Mutations in a minibinder designed against ribosomal protein uL16

The target is large ribosomal subunit protein uL16 from Bacteroides fragilis.

Target sequence: MLQPKKTKFRRQQKGRAKGNAQRGNQLAFGSFGIKALETKWITGRQIEAARIAVTRYMQRQGQIWIRIFPDKPITRKPADVRMGKGKGSPEGFVAPVTPGRIIIEAEGVSYEIAKEALRLAAQKLPITTKFVVRRDYDIQNQNA

Starting binder sequence: PSDEELEEIAKAKIAIASGISMGAHELIVYYRRKLEEAEDAEEEDEELEELYREIIEALENIYNAASNIKGKAELDLEDAQARLRQ

Backbone model:
């Protein structure tokens, strides 16, 4: 019963992470996106600023999807963190990202609009990004 | 509608969408922790893990839907406020 977790053994037997082909490095919602090129923590404020930048440039047109969620609490506060709510009370959250992770996706606008909107969003982020286009979105549409 | 009414509606949409996205975010944090616990359990339960992934995906969709509503309402608010300053 106190053996190493059988879950790891079974997961390997069934293929690690069992369909962990989550495609975190692939566009899932939009035709366009930006992909992280380095490892870093991105704060919720930075994500919010990026969202605002994309939306402002797209002016109510289209939709965006935030693919990273700031689910890691910042627990590295000074000793006075206990004042907030005891140990590890979140002052804020960060999203850990690694190279290849899709950060933001966009759809419903032209290639030129999406590229510029996502460029502006990338300026709010503390990492280098790459603009990407969905594989099944034919680039020939960018001339429409 | 008047610009004052448009401002009020935009503020309401922002408040509602913010509440929804904040709630979805809290639940995403919770279920990601539950998924991690299930993956680390001595007795693996693939079905439970998949259910947690489904819930997390649904919550992410809710978060993004609310975020899009919020973003468009923020533009509406800015427009109404700009007109009121004129």
């Amino acid at each position: 019963m106190l053996q190493p977790k059988k879950t790891k053994f079974r997961r390997q037997q069934k293929g690690r992470a069992k369909g962990n082909a989550q495609r975190g490095n692939q566009l899932a919602f939009g035709s366009f996106g930006i992909k992280a090129l380095e490892t870093k923590w991105i704060t919720g404020r930075q994500i919010e600023a990026a969202r605002i930048a994309v939306t402002r440039y797209m002016q109510r047109q289209g939709q965006i999807w935030i693919r990273i969620f700031p689910d890691k609490p910042i627990t590295r506060k000074p000793a006075d963190v206990r004042m907030g709510k005891g140990k590890g009370s979140p002052e804020g959250f960060v999203a850990p990202v690694t190279p290849g992770r899709i950060i933001i996706e966009a759809e419903g606008v032209s290639y030129e609009i999406a590229k510029e909107a996502l460029r502006l969003a990338a300026q709010k982020l503390p990492i280098t990004t790459k603009f990407v286009v969905r594989r099944d979105y034919d680039i020939q549409n960018q001339n429409a | 509608p008047s610009d004052e009414e448009l401002e009020e509606i935009a503020k309401a949409k922002i408040a509602i969408a913010s509440g929804i996205s904040m709630g979805a975010h809290e639940l995403i944090v919770y279920y990601r922790r539950k998924l991690e616990e299930a993956e680390d359990a001595e007795e693996e339960d693939e079905e439970l893990e998949e259910l947690y992934r489904e819930i997390i995906e649904a919550l992410e969709n809710i978060y993004n839907a609310a975020s899009n509503i919020k973003g468009k309402a923020e533009l509406d608010l800015e427009d109404a406020q700009a007109r009121l300053r004129q």

All structures and binding outcomes described here are computed predictions, not experimental measurements.

Trial 1. Mutating binder Glu46 to Asp, Tyr63 to Trp, Lys70 to Trp and Gly71 to Tyr is expected to weaken the complex. All lie in helix 2. Trp63 and Tyr71 reach more of the target, and Asp46 pairs with target Arg11 instead of Lys14, but the salt bridge from Lys70 to target Glu48 disappears. Binder His25 also loses its hydrogen bond to the backbone of target Pro70, suggesting that the added bulk displaces the binder.

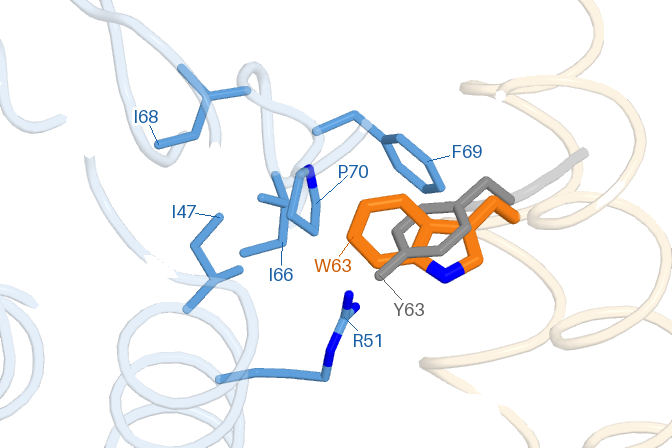
Tyr63 to Trp, with the old side chain in gray, the new one in orange and target residues, including Arg51, Ile66 and Phe69, in blue. The close-ups each come from a single predicted structure, whose polar contacts are dashed; the description keeps to bonds found in a majority of the models.

Trial 2. The Val29 to Tyr and Ala41 to Tyr changes probably hurt predicted binding. In helix 1, Tyr29 keeps the valine's contact with target Asp71 and adds Pro73 and Phe93, while loop position 41 remains unengaged. The binder shifts, separating its Arg32 from target Phe69 and its Leu75 from target Arg56, which may outweigh the gains.

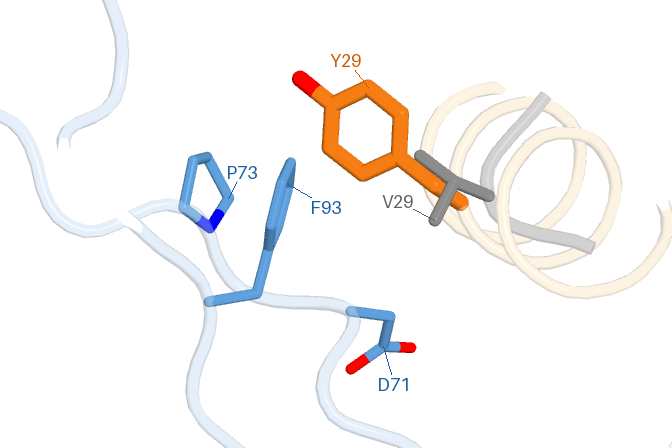
Val29 to Tyr, with target Asp71, Pro73 and Phe93.

Trial 3. If Glu42 to Asp and Glu44 to Asp are introduced, predicted binding stays about the same. These loop glutamates only graze target Lys5, Lys6 and Arg11, and the shorter aspartates make no lasting contact, so there seems little to lose.

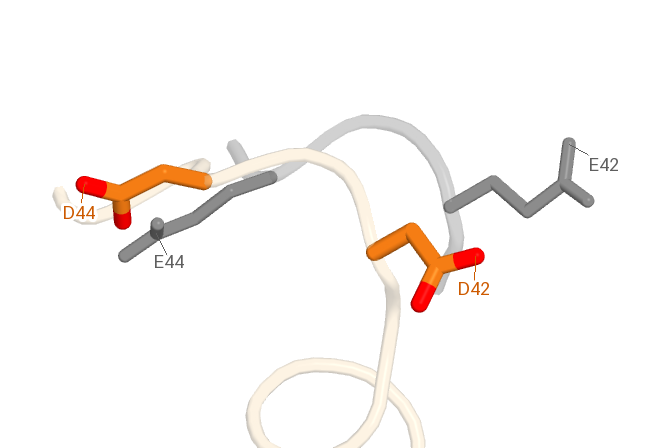
Glu42 to Asp and Glu44 to Asp, with the old binder superimposed on the new pose and no target residue near enough to draw.

Trial 4. Lys72 to Glu is expected to leave the complex about as stable as before. The helix 2 lysine rests against target Arg60 and hydrogen-bonds to the backbone of target Gly62. Glutamate does neither, which suggests that these contacts are dispensable.

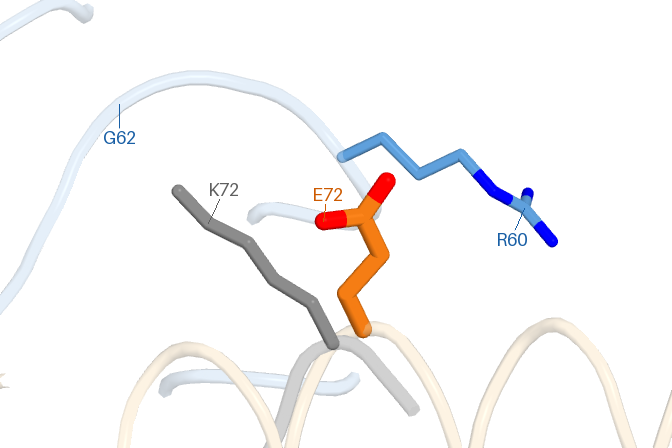
Lys72 to Glu, with target Arg60 and Gly62.

Trial 5. The Glu44 to Asp and Asp79 to Glu changes are roughly neutral for modelled binding. Both conserve charge: position 44 stays at the margin of the interface, and Glu79 in helix 2 preserves the aspartate's salt bridge to target Arg60.

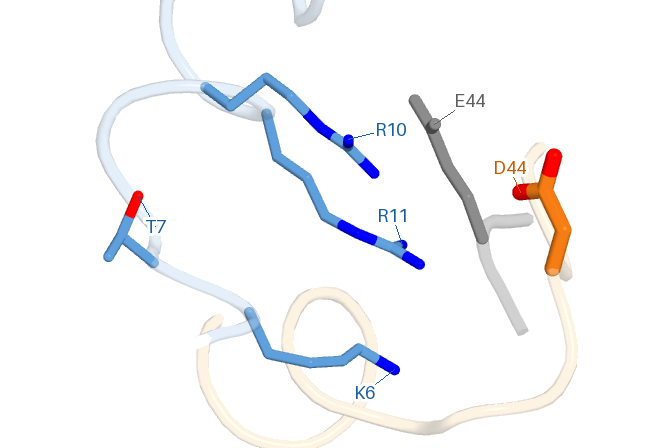
Glu44 to Asp, with target Lys6, Thr7, Arg10 and Arg11.

Trial 6. If Asp79 to Lys is introduced, the prediction is essentially no change in binding. Reversing the charge removes a salt bridge to target Arg60. Binder Asp76 also pairs with that arginine, perhaps making the acid at 79 redundant.

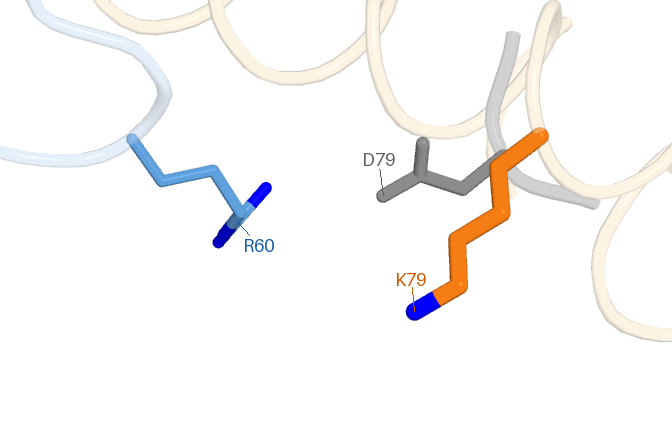
Asp79 to Lys, with target Arg60.

Trial 7. Glu44 to Asp with Gly71 to Tyr is expected to weaken the complex greatly. Asp44 gains salt bridges to target Arg10 and Lys14. Where glycine only skims target Arg51 and Thr55, tyrosine presses on Thr55 and Ile64, and the binder moves. Tyr71 also features in trial 1, whereas Asp44 is tolerated in trials 3 and 5, so crowding at 71 is a plausible cause, though the tyrosine is not tested alone.

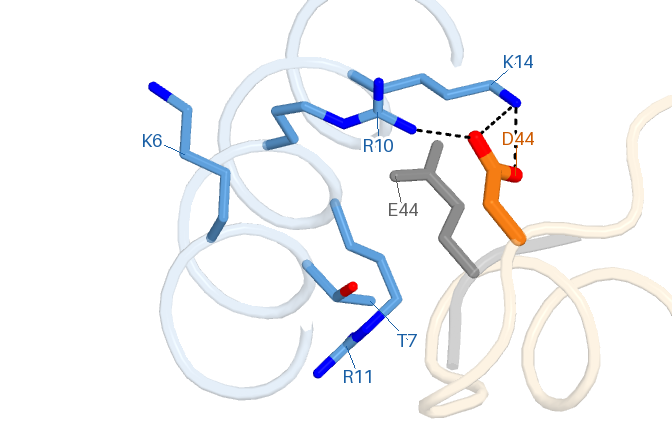
Glu44 to Asp, with target residues including Arg10, Arg11 and Lys14.

Trial 8. The Glu42 to Asp and Arg53 to Glu changes are predicted to hurt binding. Asp42 pairs with target Lys8, and position 53 in helix 2 trades a like-charge approach to target Lys18 for a salt bridge to target Arg23. These attractions may draw the binder out of place, since the bridges from its Arg32 to target Asp71 and its Lys70 to target Glu48 both break.

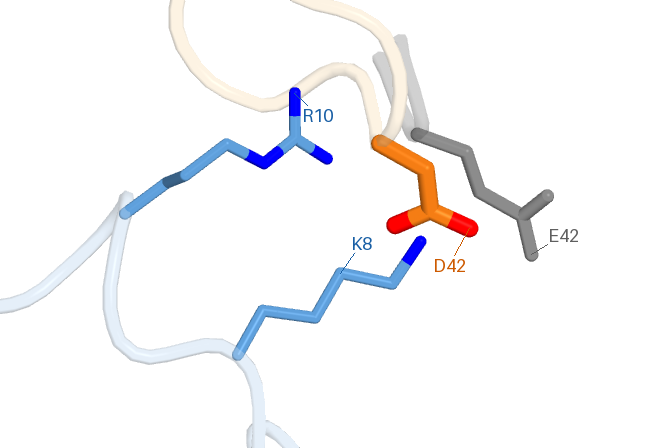
Glu42 to Asp, with target Lys8 and Arg10 and the old binder superimposed on the new pose.

Trial 9. If Glu60 to Lys and Ser67 to Met are introduced, predicted binding improves, and both helix 2 mutations enter the parent sequence, the design on which later trials build. Met67 lies against target Arg51, which serine scarcely reaches. Lys60, like the glutamate, contacts target Phe69, although its charge now sits near target Arg101. Added nonpolar contact may help, but the mutations' contributions are not separated.

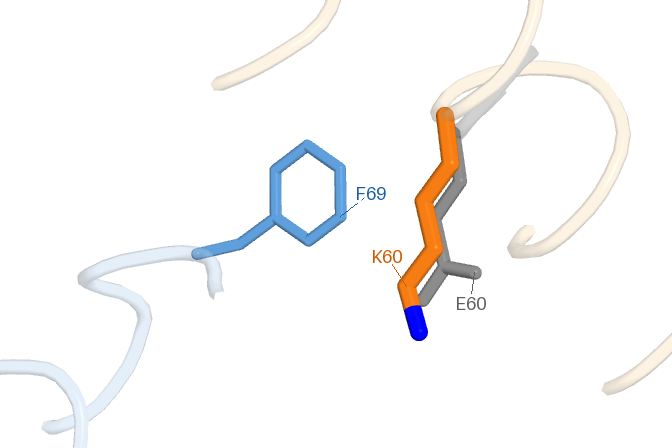
Glu60 to Lys, with target Phe69.

Trial 10. Together, His25 to Phe, Val29 to Ile, Asn64 to Arg and Leu75 to Gln are expected to weaken the complex greatly. No reliable binding arrangement emerges, so new contacts cannot be assigned. In the parent sequence, His25 and Asn64 hydrogen-bond to the target backbone at Pro70 and Ile66, Val29 touches target Asp71 and Phe93, and Leu75 lies along target Arg56, Gln59 and Arg60. Disturbing both helices at once may remove too much support.

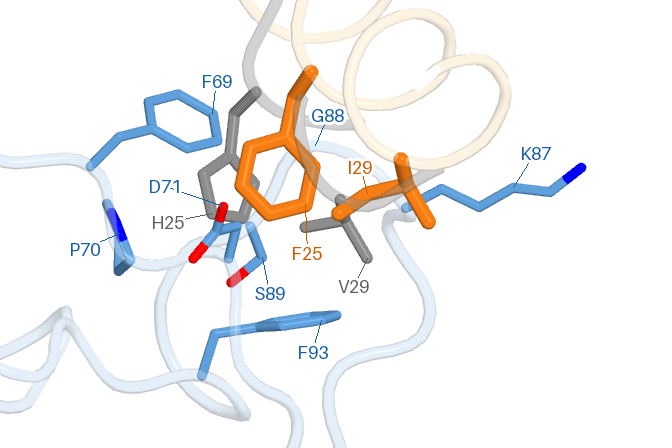
His25 to Phe and Val29 to Ile, with target residues including Pro70, Asp71 and Phe93.

Trial 11. The Ile28 to Phe, Arg32 to Lys, Asp40 to Glu and Glu42 to Asp changes slightly help predicted binding, and all join the parent sequence. In helix 1, the larger Phe28 settles against target Phe69 and Asp71, which isoleucine only brushes, and Lys32 turns a marginal contact with Asp71 into a salt bridge. Positions 40 and 42 remain peripheral. The contacts suggest a closer fit of helix 1 without singling out one mutation.

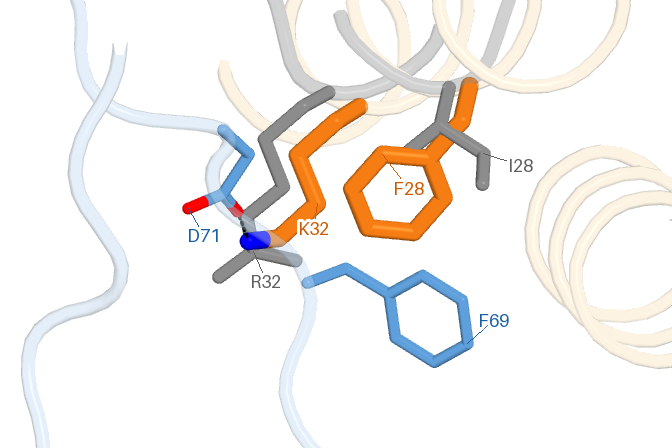
Ile28 to Phe and Arg32 to Lys, with target Phe69 and Asp71.

Trial 12. If the reversions Glu40 to Asp and Met67 to Ser are introduced, computed binding is about unchanged, and the parent sequence stands. Ser67 gives up most of the contact with target Arg51, while Asp40 gains a salt bridge to target Arg16 and a backbone hydrogen bond to target Lys8. Either methionine contributes little or the two effects cancel.

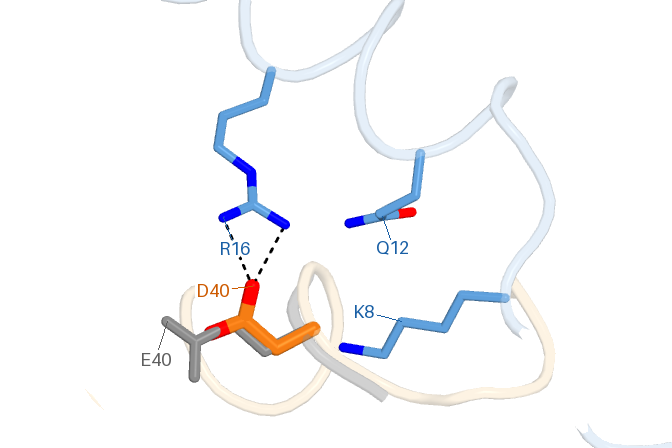
Glu40 to Asp, with target Lys8, Gln12 and Arg16 and the old binder superimposed on the new pose.

Trial 13. Lys72 to Asp with Asp79 to Trp is expected to weaken the complex severely. Asp72 gains a salt bridge to target Arg60, while Trp79 abandons that residue for target Gln59. As the binder shifts, its Asn64 loses both the contact with target Trp65 and the hydrogen bond to target Ile66. Since both positions tolerate charge reversal in trials 4 and 6, this displacement may matter more than the altered charges.

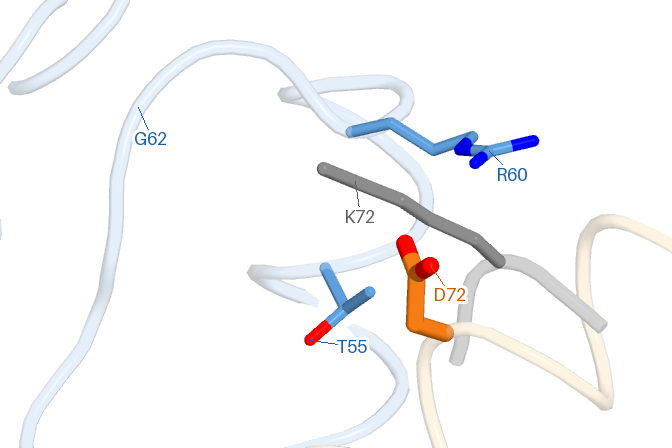
Lys72 to Asp, with target Thr55, Arg60 and Gly62.

Trial 14. The Glu39 to Gln and Tyr63 to Met changes are predicted to help binding and are carried forward. Position 39, previously unengaged near the end of helix 1, now grazes target Arg11 and Lys14. Met63 keeps the tyrosine's contact with target Phe69, and binder Met67 newly reaches target Ile66. A flexible side chain at 63 may let helix 2 seat better, although a role for Gln39 cannot be excluded.

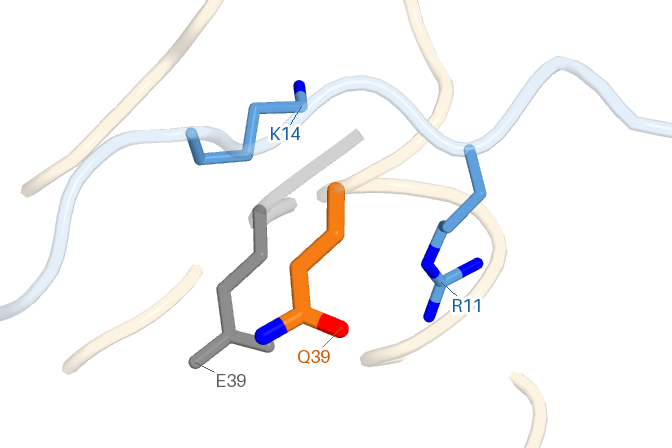
Glu39 to Gln, with target Arg11 and Lys14.

Trial 15. If His25 to Trp is introduced, the predicted verdict is a slight improvement in binding, and the parent sequence takes up the mutation. Tryptophan, which also has a ring NH, preserves the hydrogen bond to the backbone of target Pro70. Its larger ring extends the contact from target Phe93 to Gly88, Ser89 and Pro90, and binder Met22 also meets Pro90. The gain likely comes from covering more surface while keeping the polar anchor.

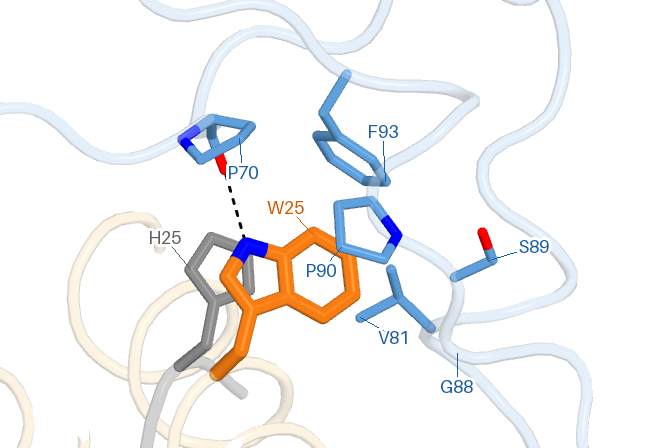
His25 to Trp, with target residues including Pro70, Gly88, Ser89, Pro90 and Phe93.

Trial 16. Glu40 to Tyr with Asp42 to Gln is expected to make little difference to the complex, and neither is kept. Whereas Glu40 only skims target Arg11, Tyr40 hydrogen-bonds to the target backbone from Lys5 to Lys8. Gln42 just reaches target Lys14. The contacts do not explain why these additions bring no benefit.

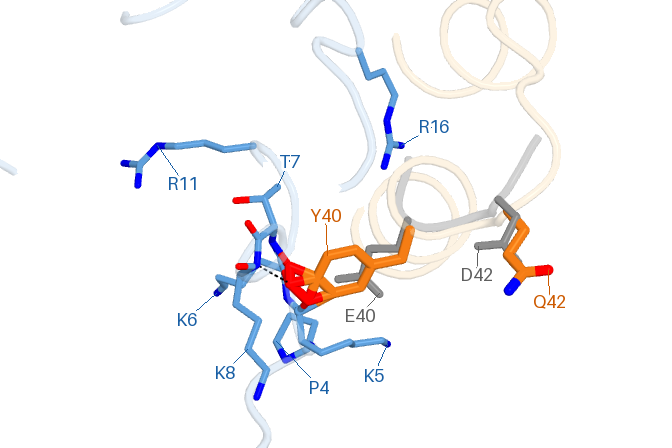
Glu40 to Tyr and Asp42 to Gln, with target Pro4 through Lys8, Arg11 and Arg16.

Trial 17. The Ala41 to Ser and Glu44 to Asp changes are about neutral for predicted binding and are not retained. Position 41 has no stable partner either way, and the acid at 44 moves its salt bridge from target Lys14 to Arg11, apparently an even exchange.

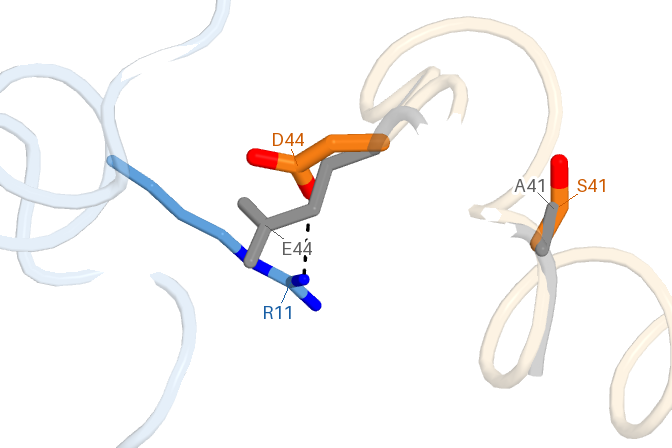
Ala41 to Ser and Glu44 to Asp, with target Arg11 and the old binder superimposed on the new pose.

Trial 18. If Arg33 to Ile, Glu40 to Tyr, Ala41 to Lys and Asn64 to Ile are introduced, modelled binding is greatly impaired. Ile33 gains contact with target Ala79 and Val81, Tyr40 with target Arg11, and Lys41 with target Lys14. Binder Ile64 still touches target Trp65, but its nonpolar side chain cannot hydrogen-bond to target Ile66, which also parts from binder Met67. The lost bond recalls trial 13 and may contribute, though its effect is not isolated.

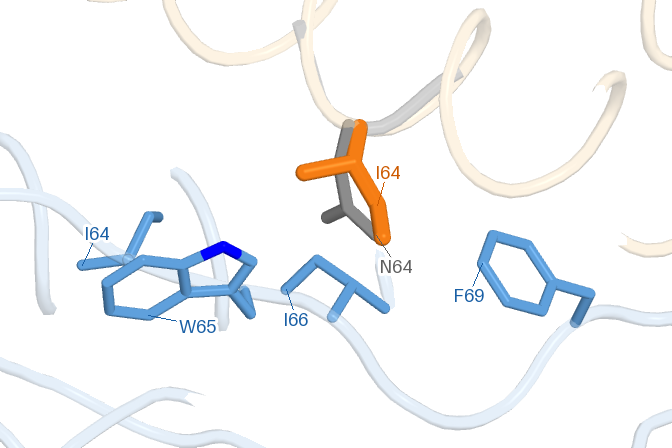
Binder Asn64 to Ile, with target Ile64, Trp65, Ile66 and Phe69.

Trial 19. Combining Trp25 to Val, Glu40 to Asp, Lys72 to Leu and Leu75 to Thr is expected to weaken the complex greatly. The binder can no longer be placed with confidence. Glu40 and Lys72 are marginal in the parent sequence, whereas Trp25 bonds to target Pro70 and Leu75 rests on target Thr55, Gln59 and Arg60. Positions 25 and 75 also change in trial 10, which suggests, without proving, that at least one helps hold the binder in place.

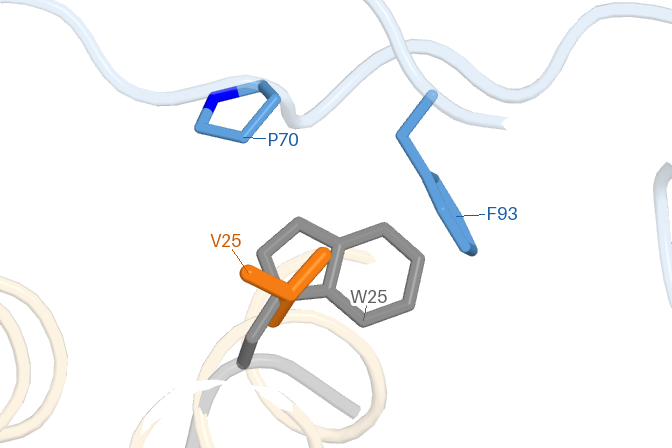
Trp25 to Val, with target Pro70 and Phe93 and the old binder superimposed on the new pose.

The best design is that of trial 15, which also carries the mutations of trials 9, 11 and 14. It is predicted to bind far better than the starting binder, and its interface is modelled with confidence.

Final binder sequence: PSDEELEEIAKAKIAIASGISMGAWELFVYYKRKLEEAQEADEEDEELEELYREIIEALKNIMNAAMNIKGKAELDLEDAQARLRQ

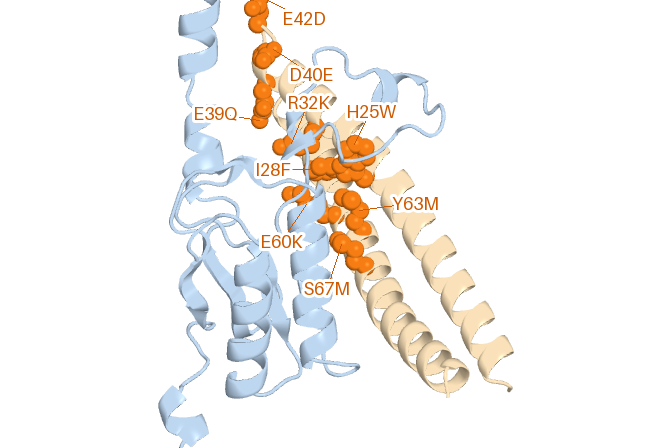
The whole final complex, with the target in pale blue, the binder in pale orange and side chains that differ from the start as orange spheres.

In helix 1, the predictions favor a large aromatic hydrogen-bond donor at position 25, where tryptophan bonds to the backbone of target Pro70 and covers Gly88 through Pro90 and Phe93. Beside it, the favored design places Phe28 against target Phe69, a compact Val29 against target Phe93, and a positive Lys32 opposite target Asp71.

In helix 2, they favor flexible side chains around target Phe69, supplied by Lys60 and Met63, although each arrives with another mutation. Binder Asn64 and Asn68 provide amides that bond to the target strand at Ile66 and Ile64, and Leu75 offers a nonpolar surface to target Thr55, Gln59 and Arg60. Complementary charges join binder Lys70, Glu74, Asp76 and Glu78 to target Glu48, Arg51, Arg60 and Arg56, respectively, though none is tested individually.

The predictions disfavor variants that put tyrosine at 71, and probably at 29, that lose the Asn64 hydrogen bond, or that replace positions 25 and 75 together. Extra contacts between binder positions 40 to 44 and the target's basic N-terminal segment bring no clear gain. Overall, they favor filling out the existing helical interface while preserving its hydrogen bonds to the target backbone.